Nanobody variants against a bacterial GIY-YIG domain-containing protein

The surface this nanobody covers is made of β-strands, a short loop and parts of the neighbouring helices, and it mixes leucines with charged side chains. It belongs to a GIY-YIG domain-containing protein from bacteria. Nothing here has been measured in the lab: the structures and the effects on binding are all computed.

Target sequence: MRPCAYILLCADGTLYTGWTNDVEKRLAAHNAGRGAKYTRGRRPVRLLYAEECASRSEAMSREAAIKKLTHEEKLLLSEGKNTTARA

Starting nanobody (VHH): EVQLLESGGGLVQPGGSLRLSCAASGFTPSSYYSSWVRQAPGKGPEWVSGISGGNGNTYYADSVKGRFTISRDNSKNTLYLQMNSLRAEDTAVYYCARYQSGPSGFQPLTYYRGQGTLVTVSS

Here is the predicted structure of the unmutated complex.
Amino acid sequence: MRPCAYILLCADGTLYTGWTNDVEKRLAAHNAGRGAKYTRGRRPVRLLYAEECASRSEAMSREAAIKKLTHEEKLLLSEGKNTTARA
Amino acid sequence: EVQLLESGGGLVQPGGSLRLSCAASGFTPSSYYSSWVRQAPGKGPEWVSGISGGNGNTYYADSVKGRFTISRDNSKNTLYLQMNSLRAEDTAVYYCARYQSGPSGFQPLTYYRGQGTLVTVSS
């Protein structure tokens, strides 16, 4: 699996940012309550955004950068994949 | 093709009430999560309230708890925000937003937002 930085939509509408080598496994772990303290009480969670990275190091760097964004900036980041104009 | 249309905004006095509606068209069968977001003049967007598609649980920002109620009517494909005890700081453009499910639970949700409806609370 490829490293990625990702954003989850939590059940209460808040957003969680992380990185992983395997987003499907990580999503399942979050929903099983084995992911993070923040998401454990806010399940179920769903993937909102993922960006593939060239390395683990890059994914960690991107995660840190995305965590600094406001809630709306994270939504704007995710909107780019929602339009046929970008195909 | 795919549209969210907000309505119900207007001018209201402090302490008053408004009910916002958001009609969805071009969408079919399910939303994962629906919400209201507002943007006051000169400020960034602020999440206000949300409702989950599955169990119907509702969530509110602290600034609106006890005053606003989110609801939906699946037969009309419409989302509502009942706003009571309005204050000047509630003045904003209110947008409805929807997170739509893909064919698989592993695919990212698709985010949609309407054009907004203006709410002005002024004496």

Residues are numbered sequentially along each chain, not by an antibody scheme. Each step makes one mutation in the parent, meaning the best design so far, and is judged against it.

The first step, G105P in CDR3, is expected to give a stronger binder. The starting design has no reliably modelled position on the target, while the variant does, although Pro105 only grazes the target's Arg46. Proline restricts the backbone far more than glycine, so the benefit may come from a stiffer loop. This variant becomes the parent.

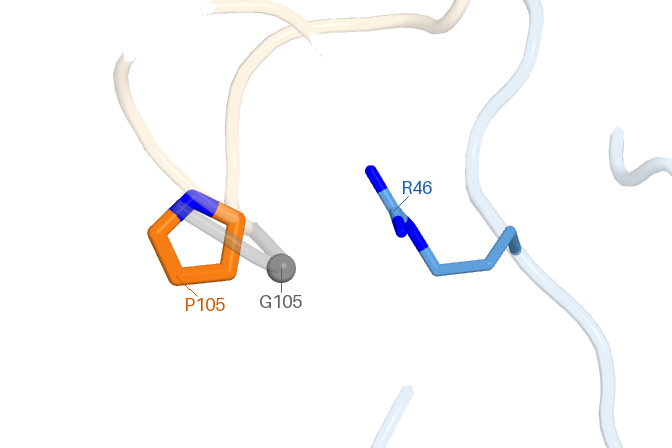
G105P beside the target's Arg46, with the old side chain in gray, the new one in orange and target residues in blue. Dashes in these pictures mark polar contacts in a single prediction; only those that persist from model to model count as bonds in the text.

S101D, also in CDR3, yields a design predicted to be a stronger binder. Ser101 hardly reaches the target's Arg46, whereas Asp101 forms a salt bridge with it. Elsewhere, the binder's Tyr33 settles against target Asp12, giving up its contact with Leu9 and its hydrogen bond to the Gly13 backbone, and the binder's Trp47 leaves Asp12. With so much rearranged, the gain need not come from the charge pair itself. Asp101 is carried forward.

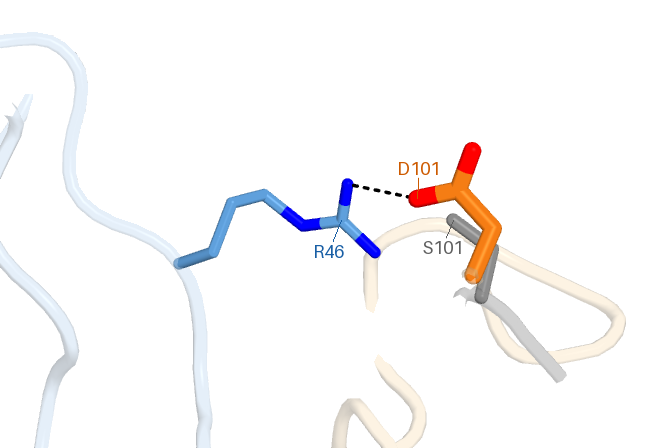
S101D, shown with Arg46 of the target.

With Y33S in CDR1, the nanobody is expected to be a much weaker binder. Tyr33 lies against the target's Asp12 and Gly13, while serine merely brushes Leu9. The nanobody shifts: its Trp47 meets target Gly13, its Tyr59 meets target Ala11, and its Tyr32 stops resting on target Arg46. The new contacts apparently cannot replace a broad ring lying over the loop, and Tyr33 stays.

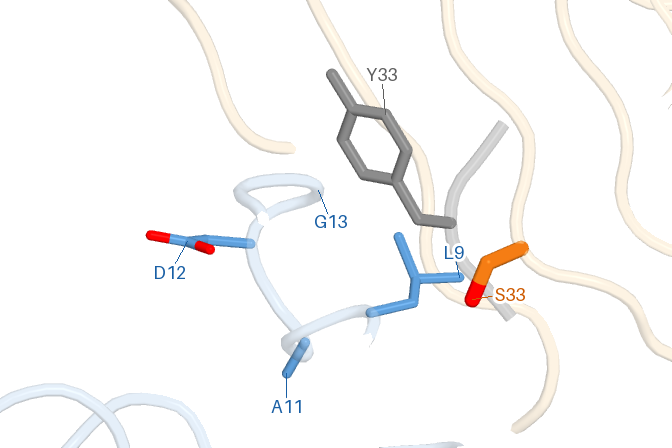
Y33S among target residues Leu9, Ala11, Asp12 and Gly13.

A much weaker binder is predicted for Y99E in CDR3. In the parent, Tyr99 sits against the target's Leu9, Leu48 and Leu75, and with glutamate there the nanobody can no longer be placed with confidence. These leucines form a hydrophobic patch, which probably suits an aromatic ring and offers a carboxylate nothing in return for the water it sheds. The parent is unchanged.

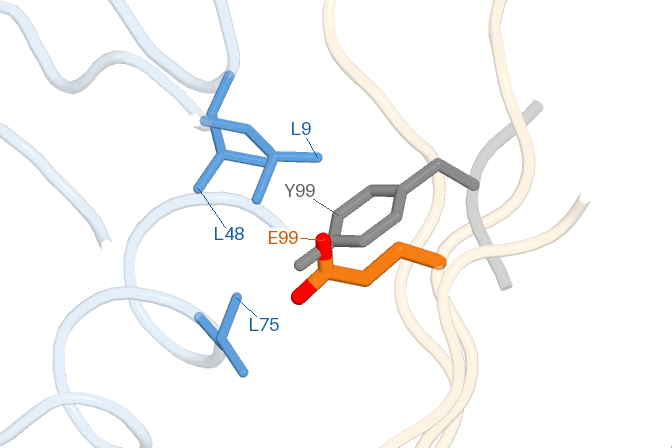
Y99E and the target's Leu9, Leu48 and Leu75.

L109Y, further along CDR3, is expected to make a far weaker binder. Leu109 touches the target's Leu9 and Arg46, and its backbone hydrogen-bonds to that of target Leu47. The tyrosine variant has no dependable binding geometry. A backbone held against a target strand leaves its side chain little freedom, so a larger ring with a polar tip may not fit. The mutation is dropped.

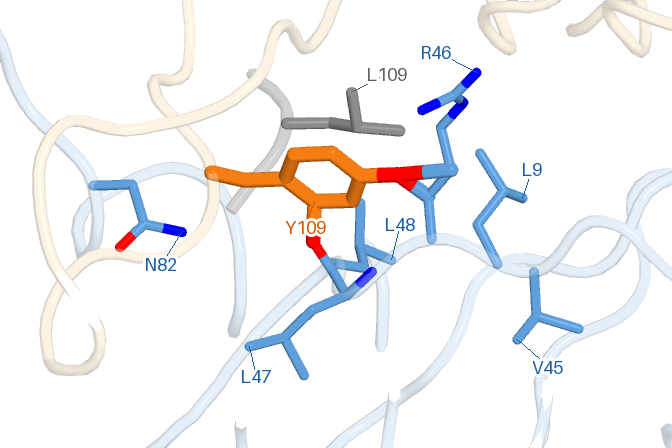
L109Y with target residues including Leu9, Arg46, Leu47 and Leu48.

Y33I gives what is predicted to be a weaker binder. Isoleucine keeps the tyrosine's contact with target Gly13 but loses Asp12, and the binder's Trp47 picks up the target's His71. A branched aliphatic side chain seems to cover this loop less well than a flat ring, and the parent keeps its tyrosine.

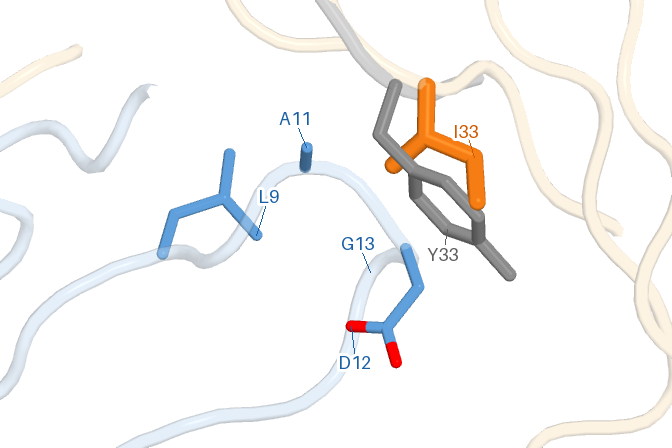
Y33I near Leu9, Ala11, Asp12 and Gly13 of the target.

The CDR3 mutation S104R is expected to produce a much weaker binder. Ser104 only skims the target's Arg46, and the arginine replacing it finds no lasting partner. The nanobody moves, bringing its Tyr32 and Tyr33 onto target Leu9 and taking Tyr33 off target Asp12. Extra bulk or a positive charge near Arg46 could be responsible, though no direct contact shows this. Ser104 is retained.

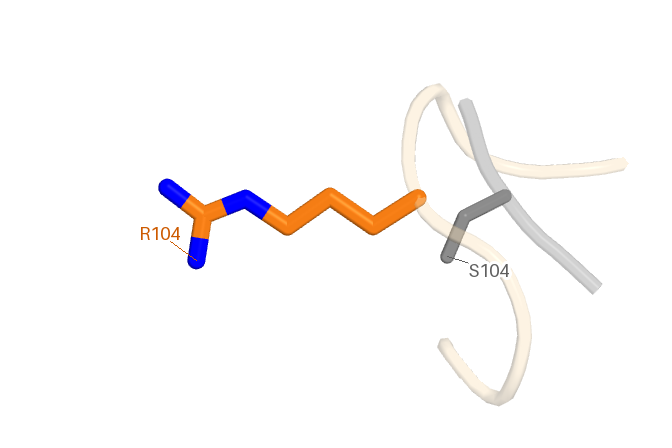
S104R, with no target residue close enough to be drawn.

For Y33L, the prediction is a far weaker binder. The parent's fit, with Tyr33 against target Asp12 and Gly13, gives way to a complex too uncertain to interpret. As with isoleucine, hydrophobicity alone appears insufficient, although the contacts do not explain why leucine fares worse than its isomer. The variant is set aside.

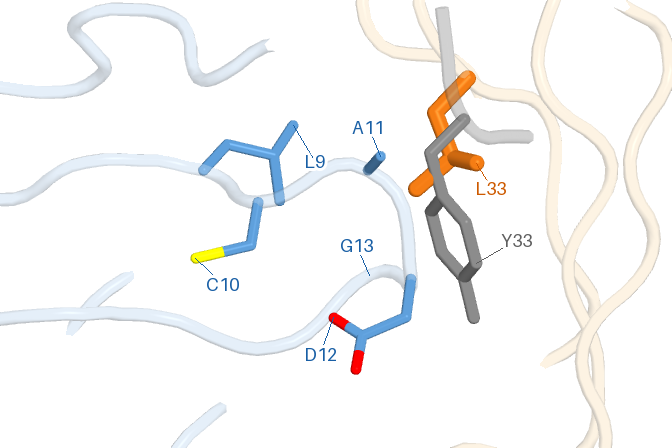
Y33L alongside the target stretch from Leu9 to Gly13.

Y33E is expected to leave the nanobody a much weaker binder. No trustworthy arrangement on the target emerges once glutamate replaces the ring. Besides removing the surface that covers target Asp12 and Gly13, the mutation would put a negative charge close to that aspartate, which plausibly adds repulsion. The parent stands.

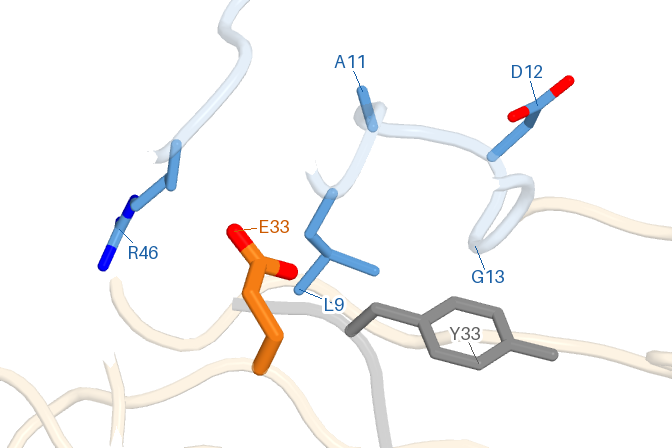
Y33E with the target's Leu9, Ala11, Asp12, Gly13 and Arg46.

At the adjacent CDR1 position, Y32P is predicted to make a stronger binder. Tyr32 both leans on the target's Arg46 and hydrogen-bonds to it, while Pro32 keeps only the packing. The hydrogen bond thus looks dispensable. The contacts alone do not account for the gain, but proline may hold CDR1 in a shape that suits the site. This design is the new parent.

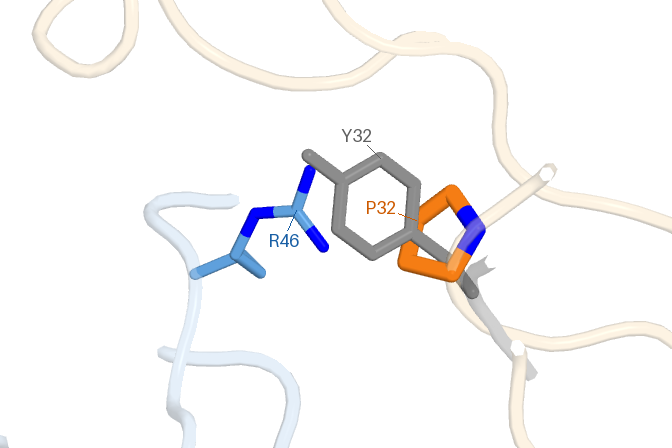
Y32P next to the target's Arg46.

A stronger binder is expected from L109I. Isoleucine preserves leucine's contacts with the target's Leu9 and Arg46, along with the backbone hydrogen bond to Leu47, and it also reaches Leu48. The two side chains are the same size, but isoleucine branches nearer the backbone and favors an extended conformation. Together with the tyrosine result, this suggests a site that rewards a compact, well-fitted shape. Ile109 joins the parent.

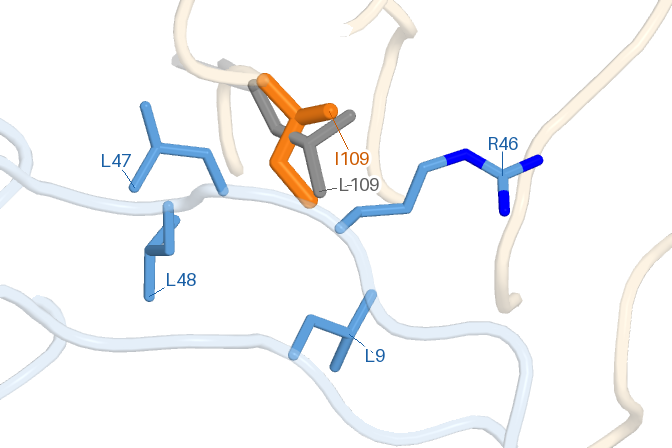
L109I against Leu9, Arg46, Leu47 and Leu48 of the target.

S52K, in CDR2, is predicted to give a much weaker binder. Ser52 scarcely meets the target's Ala11, while lysine lies against it, so the contacts by themselves do not explain the loss. One possibility is that a long, charged side chain is costly to accommodate beside this small nonpolar residue. The serine stays.

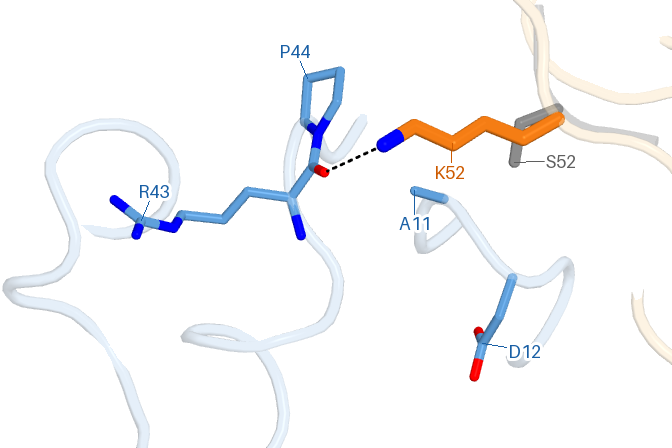
S52K with target residues Ala11, Asp12, Arg43 and Pro44.

After F106Y in CDR3, the nanobody is expected to bind about as well as the parent. Either ring rests on Glu24 and Leu27 in a target helix. The added hydroxyl seems to be tolerated without finding a useful partner, and Phe106 is kept.

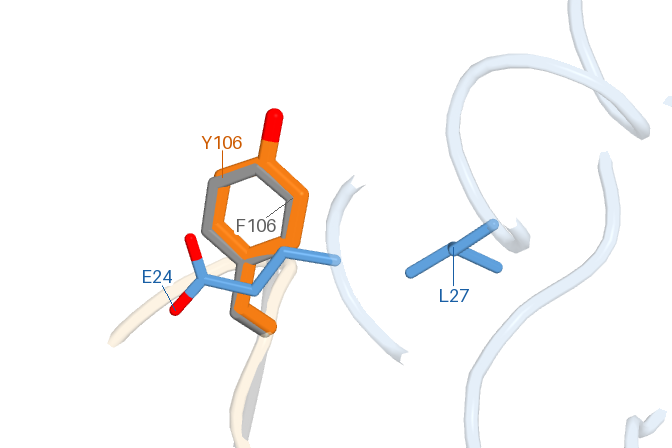
F106Y beside the target's Glu24 and Leu27.

P108W turns the parent into what is expected to be a far weaker binder. Pro108, in CDR3, sits on the target's Leu47 and Leu48, whereas tryptophan holds on to Leu47 but trades Leu48 for Ala50. Exchanging a compact, rigid residue for a bulky one may strain the segment that runs along the target strand. The mutation is not adopted.

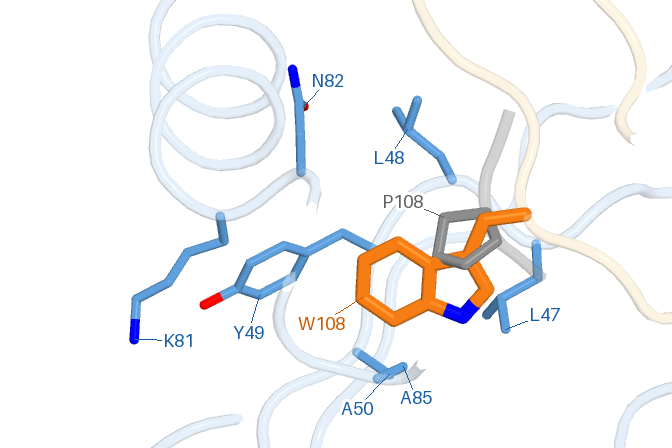
P108W with target residues including Leu47, Leu48, Tyr49 and Ala50.

D101N leaves predicted binding essentially unchanged. The salt bridge to the target's Arg46 dwindles to a glancing contact, and the binder's Phe106 loses touch with target Leu27. The charge pair therefore appears to matter less than the structure suggests. Aspartate's earlier advantage over serine could reflect something it shares with asparagine, such as size or backbone preference, though the parent has also changed since then. Asp101 remains.

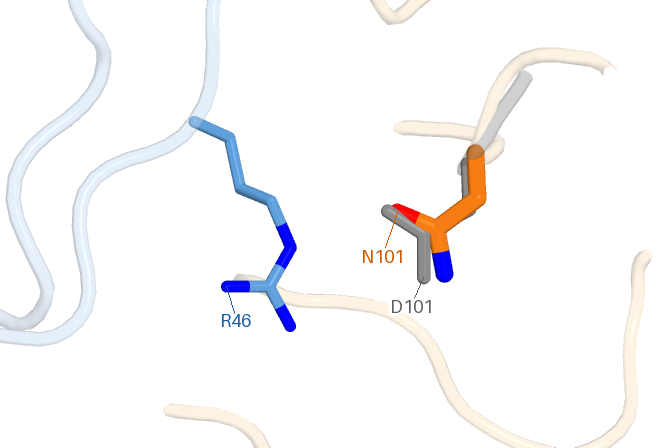
D101N, shown with the target's Arg46.

Y33E, now made in the parent carrying Pro32 and Ile109, is again expected to give a much weaker binder. Tyr33 still covers target Asp12 and Gly13 in this parent, and the glutamate variant again has no reliable placement. The improvements elsewhere evidently do not make up for losing the ring, so the mutation is discarded.

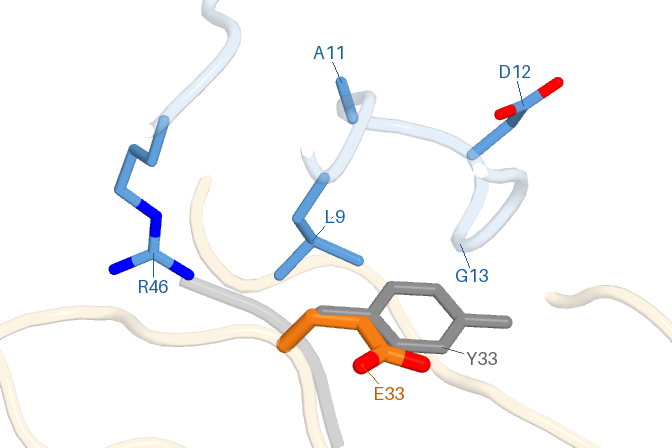
Y33E amid Leu9, Ala11, Asp12, Gly13 and Arg46 of the target.

The Y33F variant is predicted to be a weaker binder. Phenylalanine lies on the target's Asp12 and Gly13 just as tyrosine does, so the contacts offer no clear cause. Only the hydroxyl is missing, which suggests that a polar tip is useful beside this loop. Tyr33 is kept.

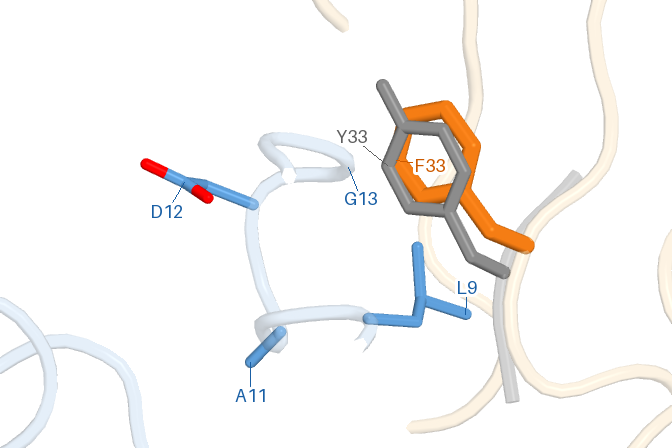
Y33F near the target's Leu9, Ala11, Asp12 and Gly13.

From P108H, a weaker binder is expected. Histidine retains proline's contacts with target Leu47 and Leu48, while the binder's Phe106 comes away from target Leu27. That same loss accompanies D101N at no evident cost, so it is unlikely to be the whole reason. Since both histidine and tryptophan fall short, proline's small size or fixed backbone probably matters here. The parent keeps Pro108.

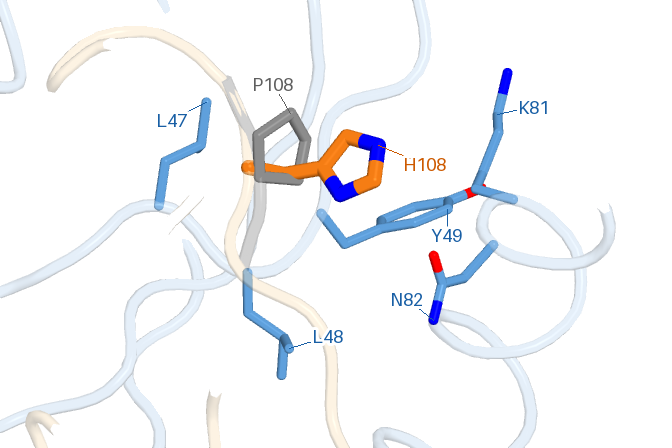
P108H with target residues Leu47, Leu48, Tyr49, Lys81 and Asn82.

The best design overall combines G105P, S101D, Y32P and L109I. It is expected to be a much stronger binder than the starting nanobody, and its interface is modelled with confidence.

Final sequence: EVQLLESGGGLVQPGGSLRLSCAASGFTPSSPYSSWVRQAPGKGPEWVSGISGGNGNTYYADSVKGRFTISRDNSKNTLYLQMNSLRAEDTAVYYCARYQDGPSPFQPITYYRGQGTLVTVSS

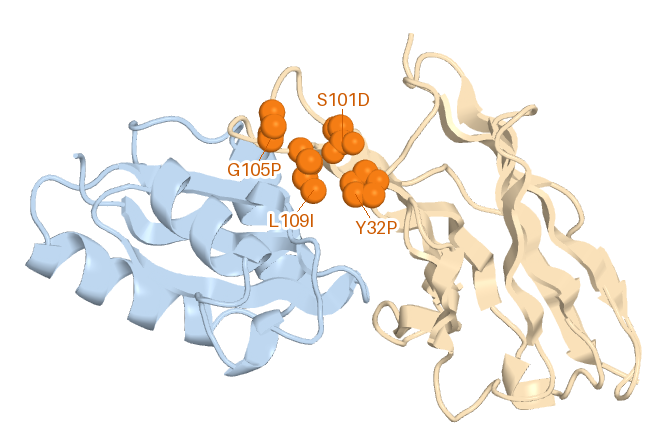
The whole final complex, with the target in pale blue, the binder in pale orange and the side chains that differ from the start as orange spheres.

The predictions favor a binder that covers the target's leucines with well-fitted hydrophobic side chains from CDR3. The binder's Tyr99 spans target Leu9, Leu48 and Leu75, and its Pro108 rests on target Leu47 and Leu48. At binder position 109, where the backbone pairs with target Leu47, isoleucine does best of the residues tried. In CDR1, position 33 calls for tyrosine over the target's Asp12 and Gly13: phenylalanine and isoleucine do worse, and serine, leucine and glutamate far worse.

Around the target's Arg46, the predictions favor prolines at binder positions 32 and 105, with either aspartate or asparagine at 101. Binder position 106 accepts phenylalanine or tyrosine against the target helix. The final model also places the binder's Tyr59 on target Asp12, its Tyr111 on target Leu75, and its framework residues Pro45 and Arg113 at target Glu72, the latter in a salt bridge, but no step tests these positions. The changes to avoid in the binder, as computed, are replacing Tyr33, putting an acid at 99, adding large rings at 108 or 109, and introducing long, positively charged side chains at 52 or 104.